The target is a STAS/SEC14 domain-containing protein from Sulfitobacter.

Target sequence: MIAIEELAPQTLRLHLTGNIAATDLDVLEARLDPYLADEGSVNAVIELSEPSQMDCPTAENAVSQRLLAQLDKLGRVAIVGGQDALPDFVQALDAIMPPGQLGHFDLSEWQTAQHFASGPH

Starting nanobody sequence: QVQLQESGGGLVQAGGSLRLSCAASGSTSNIFFMGWYRQAPGKEREQVAGIFSGGWTHYADSVKGRFTISRDNDTVYLQMNSLKPEDTAVYYCAAKPRVDSWYSLRNHYWGQGTQVTVSS

Predicted structure:
Amino acid sequence: MIAIEELAPQTLRLHLTGNIAATDLDVLEARLDPYLADEGSVNAVIELSEPSQMDCPTAENAVSQRLLAQLDKLGRVAIVGGQDALPDFVQALDAIMPPGQLGHFDLSEWQTAQHFASGPH
Amino acid sequence: QVQLQESGGGLVQAGGSLRLSCAASGSTSNIFFMGWYRQAPGKEREQVAGIFSGGWTHYADSVKGRFTISRDNDTVYLQMNSLKPEDTAVYYCAAKPRVDSWYSLRNHYWGQGTQVTVSS
């Protein structure tokens, strides 16, 4: 499930929980399209709550591939979650994004995460 | 400690093909991602293609359908077909290891680059 809200102009909050379905990705894509029109950009704070599709994308995991492809269109991304584990999906996103565009924060650092995502490109 | 050695660059006519190779050595058992980036004069370095340890491939929109990335153990290949003058750049191999924690995330390891020149 993906819950989506606008935190600020050009900055979204994405809350990823449990299983991510193809319909969640349809909604996310539709929400991103207006920001990306005319070579625009949008940033995100992504909160992770144990989603099951956070493994490394494989040829057989079309949902994870599609999610990664959508998130790669974002400008700055702040991941909010626990620091003891690093999901393979997040490592994949870090590998394909430009250096310095992805940051990680714990829940106590929410305001810092929002500032990171809303900062300049 | 990963070292990357590129080969296969050169001069080719528009519409032609080239195949780039990148061999990884050193501490390679932990490589999670390998890929190709390029930098044209006066432009920022951009991703061209990447391949993950799980076999998933990712391509820039500008090369989809023309370029194919593949991997054999610790060597990655970029087959470049239907080349255009706009593909002229220095092509860099990159790699990232898998890590256990956010604190351990590293920037890419980079190769030295190989020149690709596409004449019109």

All structures and changes in binding described here are computed predictions, and none has been checked by experiment.

## Trial 1: F32K

Would F32K leave the binder binding the target any differently from the starting design?

Prediction: Yes, far more weakly. In the binder's CDR1, F32 rests against Q91 and A92 on a target helix. With lysine there, no reliable bound arrangement emerges. A plausible reason is that a charged group is poorly suited to a spot where a nonpolar ring lay against the helix. The starting design remains the template, meaning the best design so far, on which each new trial is built.

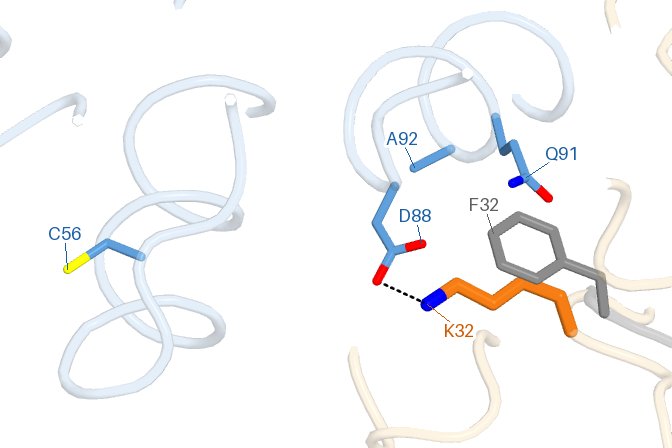
F32K is shown with the old side chain in gray, the new one in orange, and target C56, D88, Q91 and A92 in blue. Each close-up shows one of several predicted models, with close polar atoms joined by dashes; only those that persist from model to model count as bonds in the text.

## Trial 2: R106H

Is the R106H variant going to bind the target worse?

Prediction: No, better. R106, in CDR3, has no lasting contact with the target, whereas H106 forms a hydrogen bond to target D94. The shorter histidine may place its polar group more readily beside that carboxylate. Elsewhere, binder K96 settles against target Q91 and D94, and binder W102 gains contact with target P87 while losing its hydrogen bond to target H104. R106H enters the template.

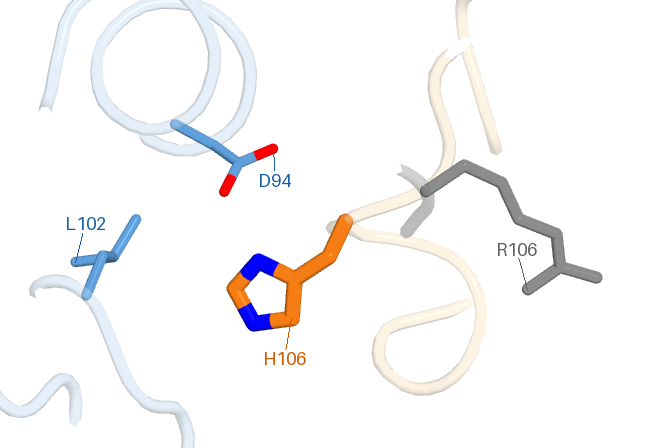
R106H is shown with target D94 and L102.

## Trial 3: S101M

Is this binder improved by S101M?

Prediction: It appears not; expected binding hardly changes. S101, in CDR3, only grazes target L86, and methionine does the same. A longer, more hydrophobic side chain seems to offer little when it finds no surface to lie against. The template keeps S101.

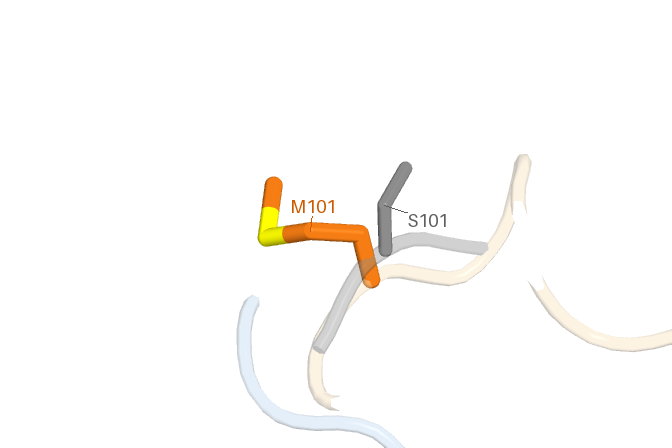
S101M is shown, with no target residue near enough to draw.

## Trial 4: L105N

Would L105N make the binder hold the target any differently from the template?

Prediction: Yes, more weakly. L105, in CDR3, nestles among target L86, V90, Q91 and D94, while asparagine keeps no stable contact. Other contacts shift both ways: binder F33 and H108 gain some, and binder F52, K96 and W102 lose some. The likely cost is that a polar amide cannot stand in for leucine against the hydrophobic side chains of target L86 and V90. L105 stays.

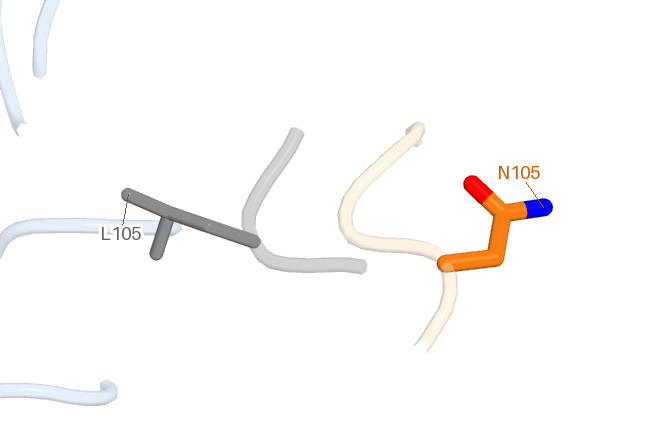
L105N is shown with the old binder laid onto the new pose and no target residue close enough to draw.

## Trial 5: S101P

Is the S101P variant going to bind the target worse?

Prediction: Yes, far worse. Binder S101 has only a glancing contact with target L86 to lose, yet the proline variant cannot be placed on the target with confidence. Contacts do not explain this. Proline restricts backbone angles and removes a backbone NH, so it may distort CDR3 right beside binder W102, which lies against a largely hydrophobic patch of the target. The replacement is dropped.

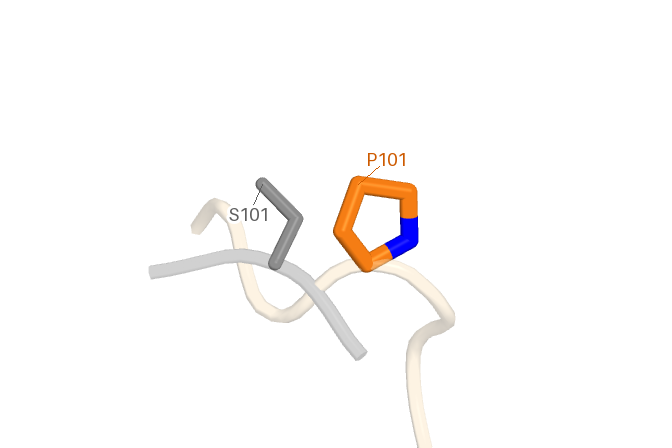
S101P is shown without target residues, as none is close enough.

## Trial 6: V99I

Is this binder improved by V99I?

Prediction: It appears not; modelled binding worsens. V99, in CDR3, uses its backbone to hydrogen-bond to target Q91. Isoleucine keeps that bond and adds packing against target L86 and Q91. Binder H106 also gains contacts with target D94 and L102, while binder L105 loses touch with target Q91. The extra methyl group may crowd the loop, but the contacts give no clear explanation, and the added ones do not bring a better prediction. The template keeps V99.

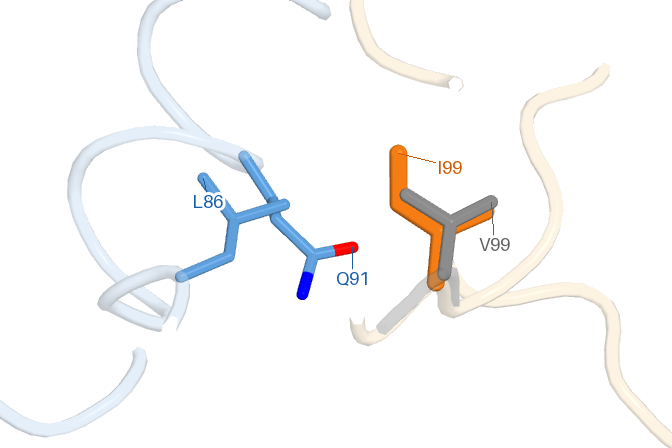
V99I is shown with target L86 and Q91.

## Trial 7: S101T/L105Y

Would S101T/L105Y leave the binder binding any differently from the template?

Prediction: Yes, more weakly. Binder position 101 goes from skimming target L86 to lying against target D84. At binder position 105, tyrosine touches and hydrogen-bonds to target D94 but gives up leucine's contacts with target L86, V90 and Q91. Binder K96 loses some packing, and binder W102 trades target P87 for G81 and Q83.

Tyrosine may be too bulky for the space that leucine fills, although this trial alone cannot assign the loss to either replacement. Neither is kept.

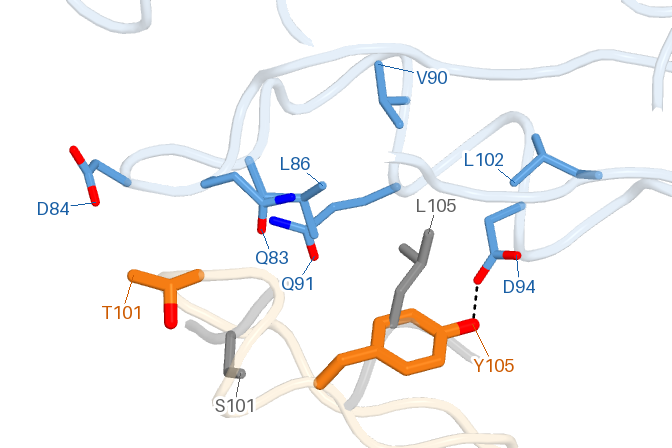
S101T/L105Y is shown with target Q83, D84, L86, V90, Q91, D94 and L102.

## Trial 8: H58R

Is the H58R variant going to bind the target worse?

Prediction: No, better. H58, in CDR2, hydrogen-bonds to target D72 and leans on target I96. Arginine preserves the I96 contact and forms a salt bridge with D72. Histidine is mostly uncharged near neutral pH, so arginine's positive charge probably makes it the better partner for this aspartate.

In the binder's framework, Q47 takes over from Y37 in hydrogen-bonding to the backbone of target A95. Binder H106 also meets target L102 and hydrogen-bonds to its backbone. H58R joins R106H in the template.

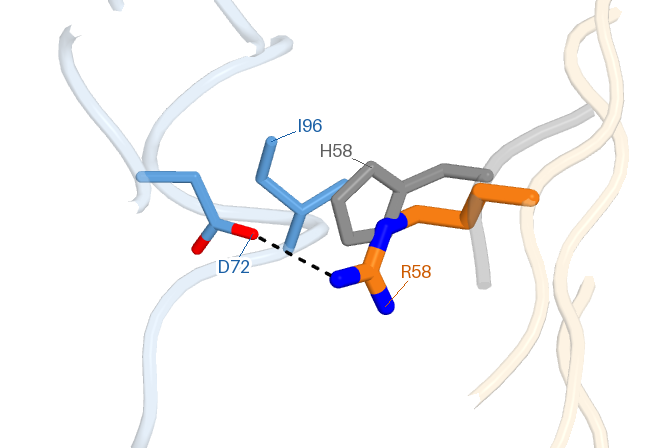
H58R is shown with target D72 and I96.

## Trial 9: F32L/N107R

Is this binder improved by F32L/N107R?

Prediction: It appears so. Binder F32 touches target Q91 and A92; leucine keeps Q91 and exchanges A92 for C56, in a target loop. Position 107, in CDR3, makes no consistent contact as either asparagine or arginine.

Set beside F32K, this suggests that position 32 needs a nonpolar side chain but not necessarily a ring. Neither replacement is tested alone, however, so the gain belongs to the pair. Both are carried into the template.

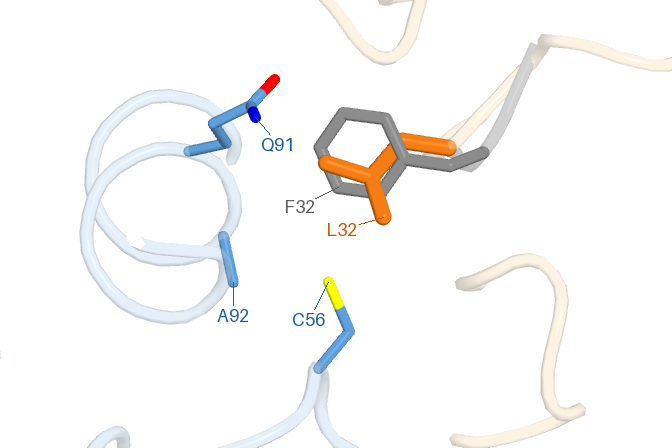
F32L is shown with target C56, Q91 and A92.

## Trial 10: K96E

Would K96E change how the template binds the target?

Prediction: Yes, it is expected to bind far more weakly. K96, in CDR3, forms a salt bridge with target D94 and lies along target Q91, D94 and A95. The glutamate variant yields no trustworthy model of the complex. Reversing the charge removes the salt bridge and would set two carboxylates close together, so repulsion is a likely cause. K96 stays.

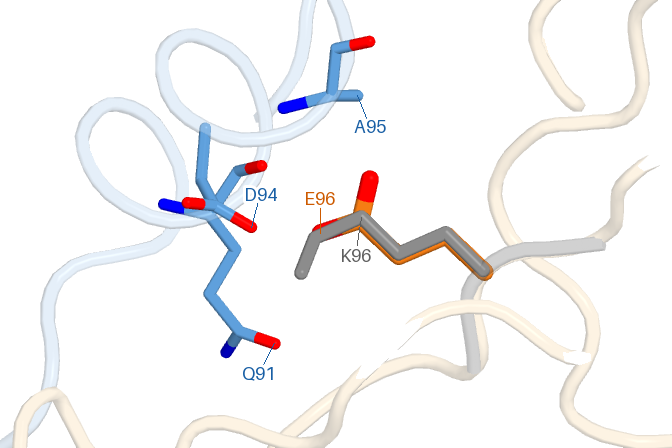
K96E is shown with the variant laid onto the earlier design's pose, beside target Q91, D94 and A95.

## Trial 11: Y103S

Is the Y103S variant going to bind the target worse?

Prediction: No, about equally. Neither tyrosine nor serine at this CDR3 position stays in contact with the target. Although it is next in sequence to the closely engaged W102 of the binder, the tyrosine ring seems to contribute little to the interface. With nothing gained, the template keeps Y103.

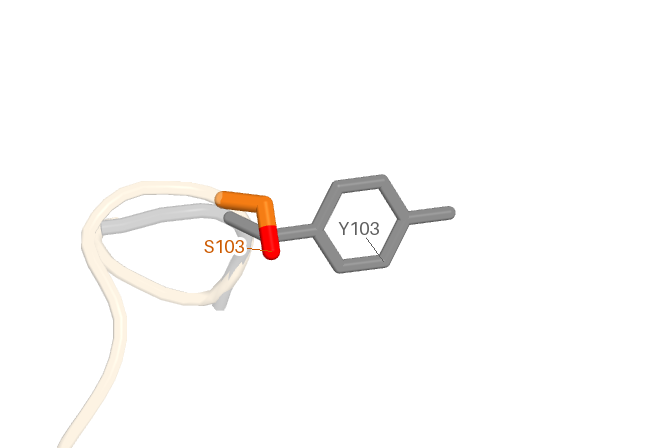
Y103S is shown, with no target residue within drawing range.

## Trial 12: F33L/P97R

Is this binder improved by F33L/P97R?

Prediction: It appears not; computed binding worsens sharply. In the template, F33 of CDR1 covers target A95, and P97 of CDR3 just brushes target Q91. With both replaced, the binder finds no convincing position on the target. Leucine may cover the small alanine less well than a broad ring does, or losing proline may loosen CDR3 between the salt-bridging K96 and R98. The two effects cannot be separated, and both replacements are discarded.

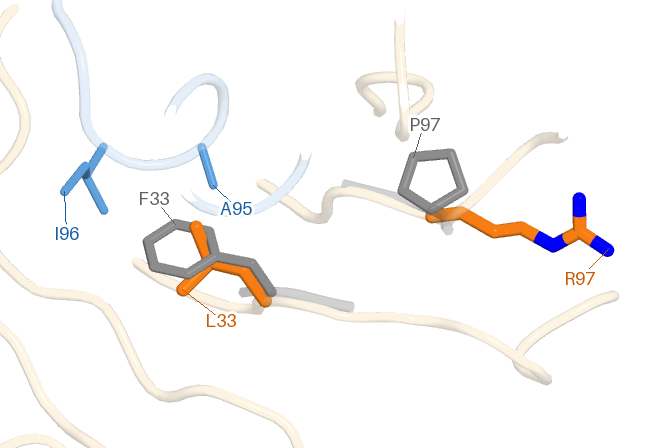
F33L/P97R is shown with the variant overlaid on the earlier design's pose, beside target A95 and I96.

## Trial 13: L105G

Would L105G leave the binder binding the target any differently from the template?

Prediction: Yes, far more weakly. Glycine retains none of the contacts that binder L105 makes with target L86, V90, Q91 and D94. Binder K96 also loses target Q91. Binder W102 picks up target L102 but loses target I79 and a hydrogen bond to the backbone of target G82.

As with asparagine, the loss of hydrophobic packing is the probable cause, and glycine's flexibility may further unsettle the loop. The template retains L105.

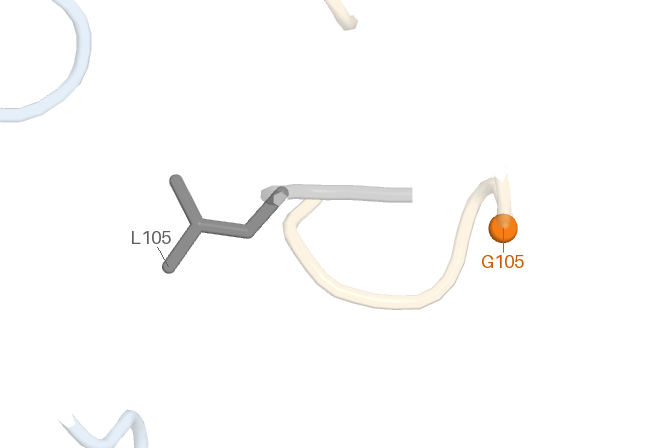
L105G is shown with the old binder overlaid on the new pose and no target residue near enough to draw.

## Trial 14: F52V

Is the F52V variant going to bind the target worse?

Prediction: No, about equally. F52, in CDR2, sits against target A92, A95 and I96, whereas valine makes only faint contact with target A59, L68 and A92. New hydrogen bonds link binder S53 to target E60 and the backbone of binder G54 to target Q65. Meanwhile, binder L32 shifts from target C56 to A92, and binder W56 loses target P57 and T58. The new polar contacts may offset the lost packing. The template keeps F52.

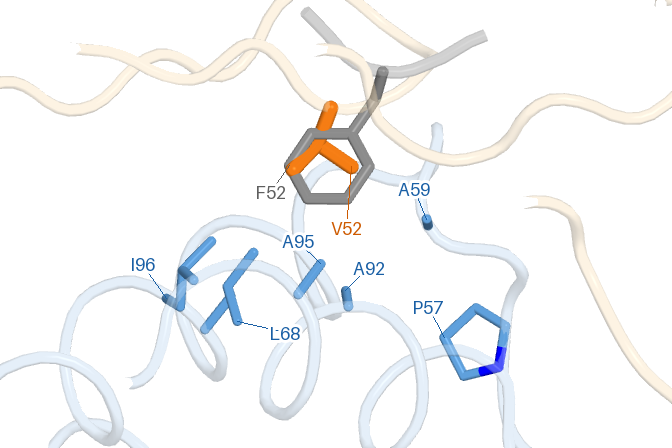
F52V is shown with target P57, A59, L68, A92, A95 and I96.

## Trial 15: S101T

Is this binder improved by S101T?

Prediction: It appears not; expected binding is essentially unchanged. Like serine, threonine at binder position 101 only grazes target L86. This points to L105Y as the likelier source of the loss in trial 7, though the template has changed since then. S101T is not carried forward.

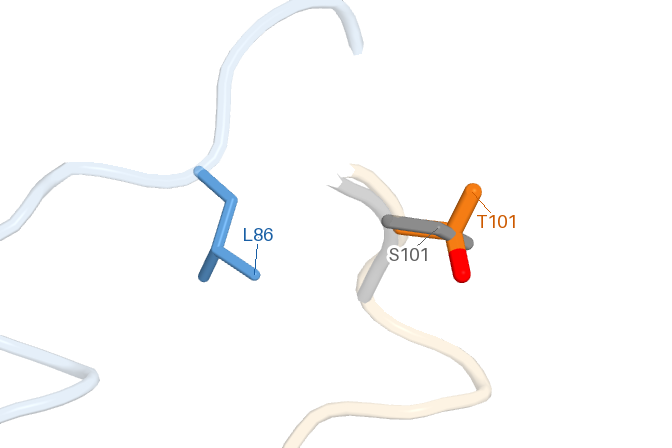
S101T is shown with target L86.

## The resulting design

The best design overall is the template from trial 9, which carries F32L/H58R/R106H/N107R. It is predicted to bind far better than the starting nanobody, and its interface is modelled with confidence.

Final sequence: QVQLQESGGGLVQAGGSLRLSCAASGSTSNILFMGWYRQAPGKEREQVAGIFSGGWTRYADSVKGRFTISRDNDTVYLQMNSLKPEDTAVYYCAAKPRVDSWYSLHRHYWGQGTQVTVSS

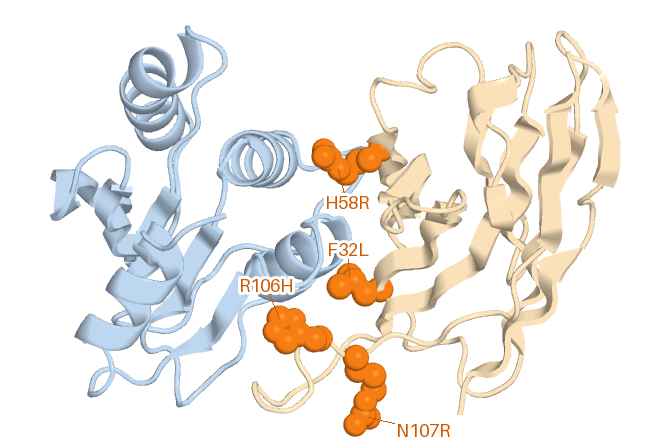
The whole final complex is shown with the target in pale blue, the binder in pale orange, and the side chains of F32L/H58R/R106H/N107R as orange spheres.

## What this target wants from a binder

The predictions favor hydrophobic packing around the target's helical stretch from D88 to I96, together with partners for its aspartates. Binder K96 pairs with target D94, binder R58 with target D72, and binder R98, which is never varied, with target D88. Positive charge alone is not the rule: at binder position 106, histidine reaches target D94 and is preferred to arginine.

Binder position 105 does best with leucine against target L86 and V90. Position 32 appears to need a nonpolar side chain, with leucine favored in combination with N107R. The binder's aromatic F33, F52, W56 and W102 supply much of the remaining modelled packing, although F52 can give way to valine and the tryptophans are untested.

In the binder, the predictions argue against a negative charge at 96, lysine at 32, isoleucine at 99, the F33L/P97R pair, and glycine, asparagine or probably tyrosine at 105. Position 103 accepts serine and position 101 accepts methionine or threonine, all without gain. Proline at 101 is strongly disfavored, which suggests that even a position with almost no contact must preserve the shape of the loop.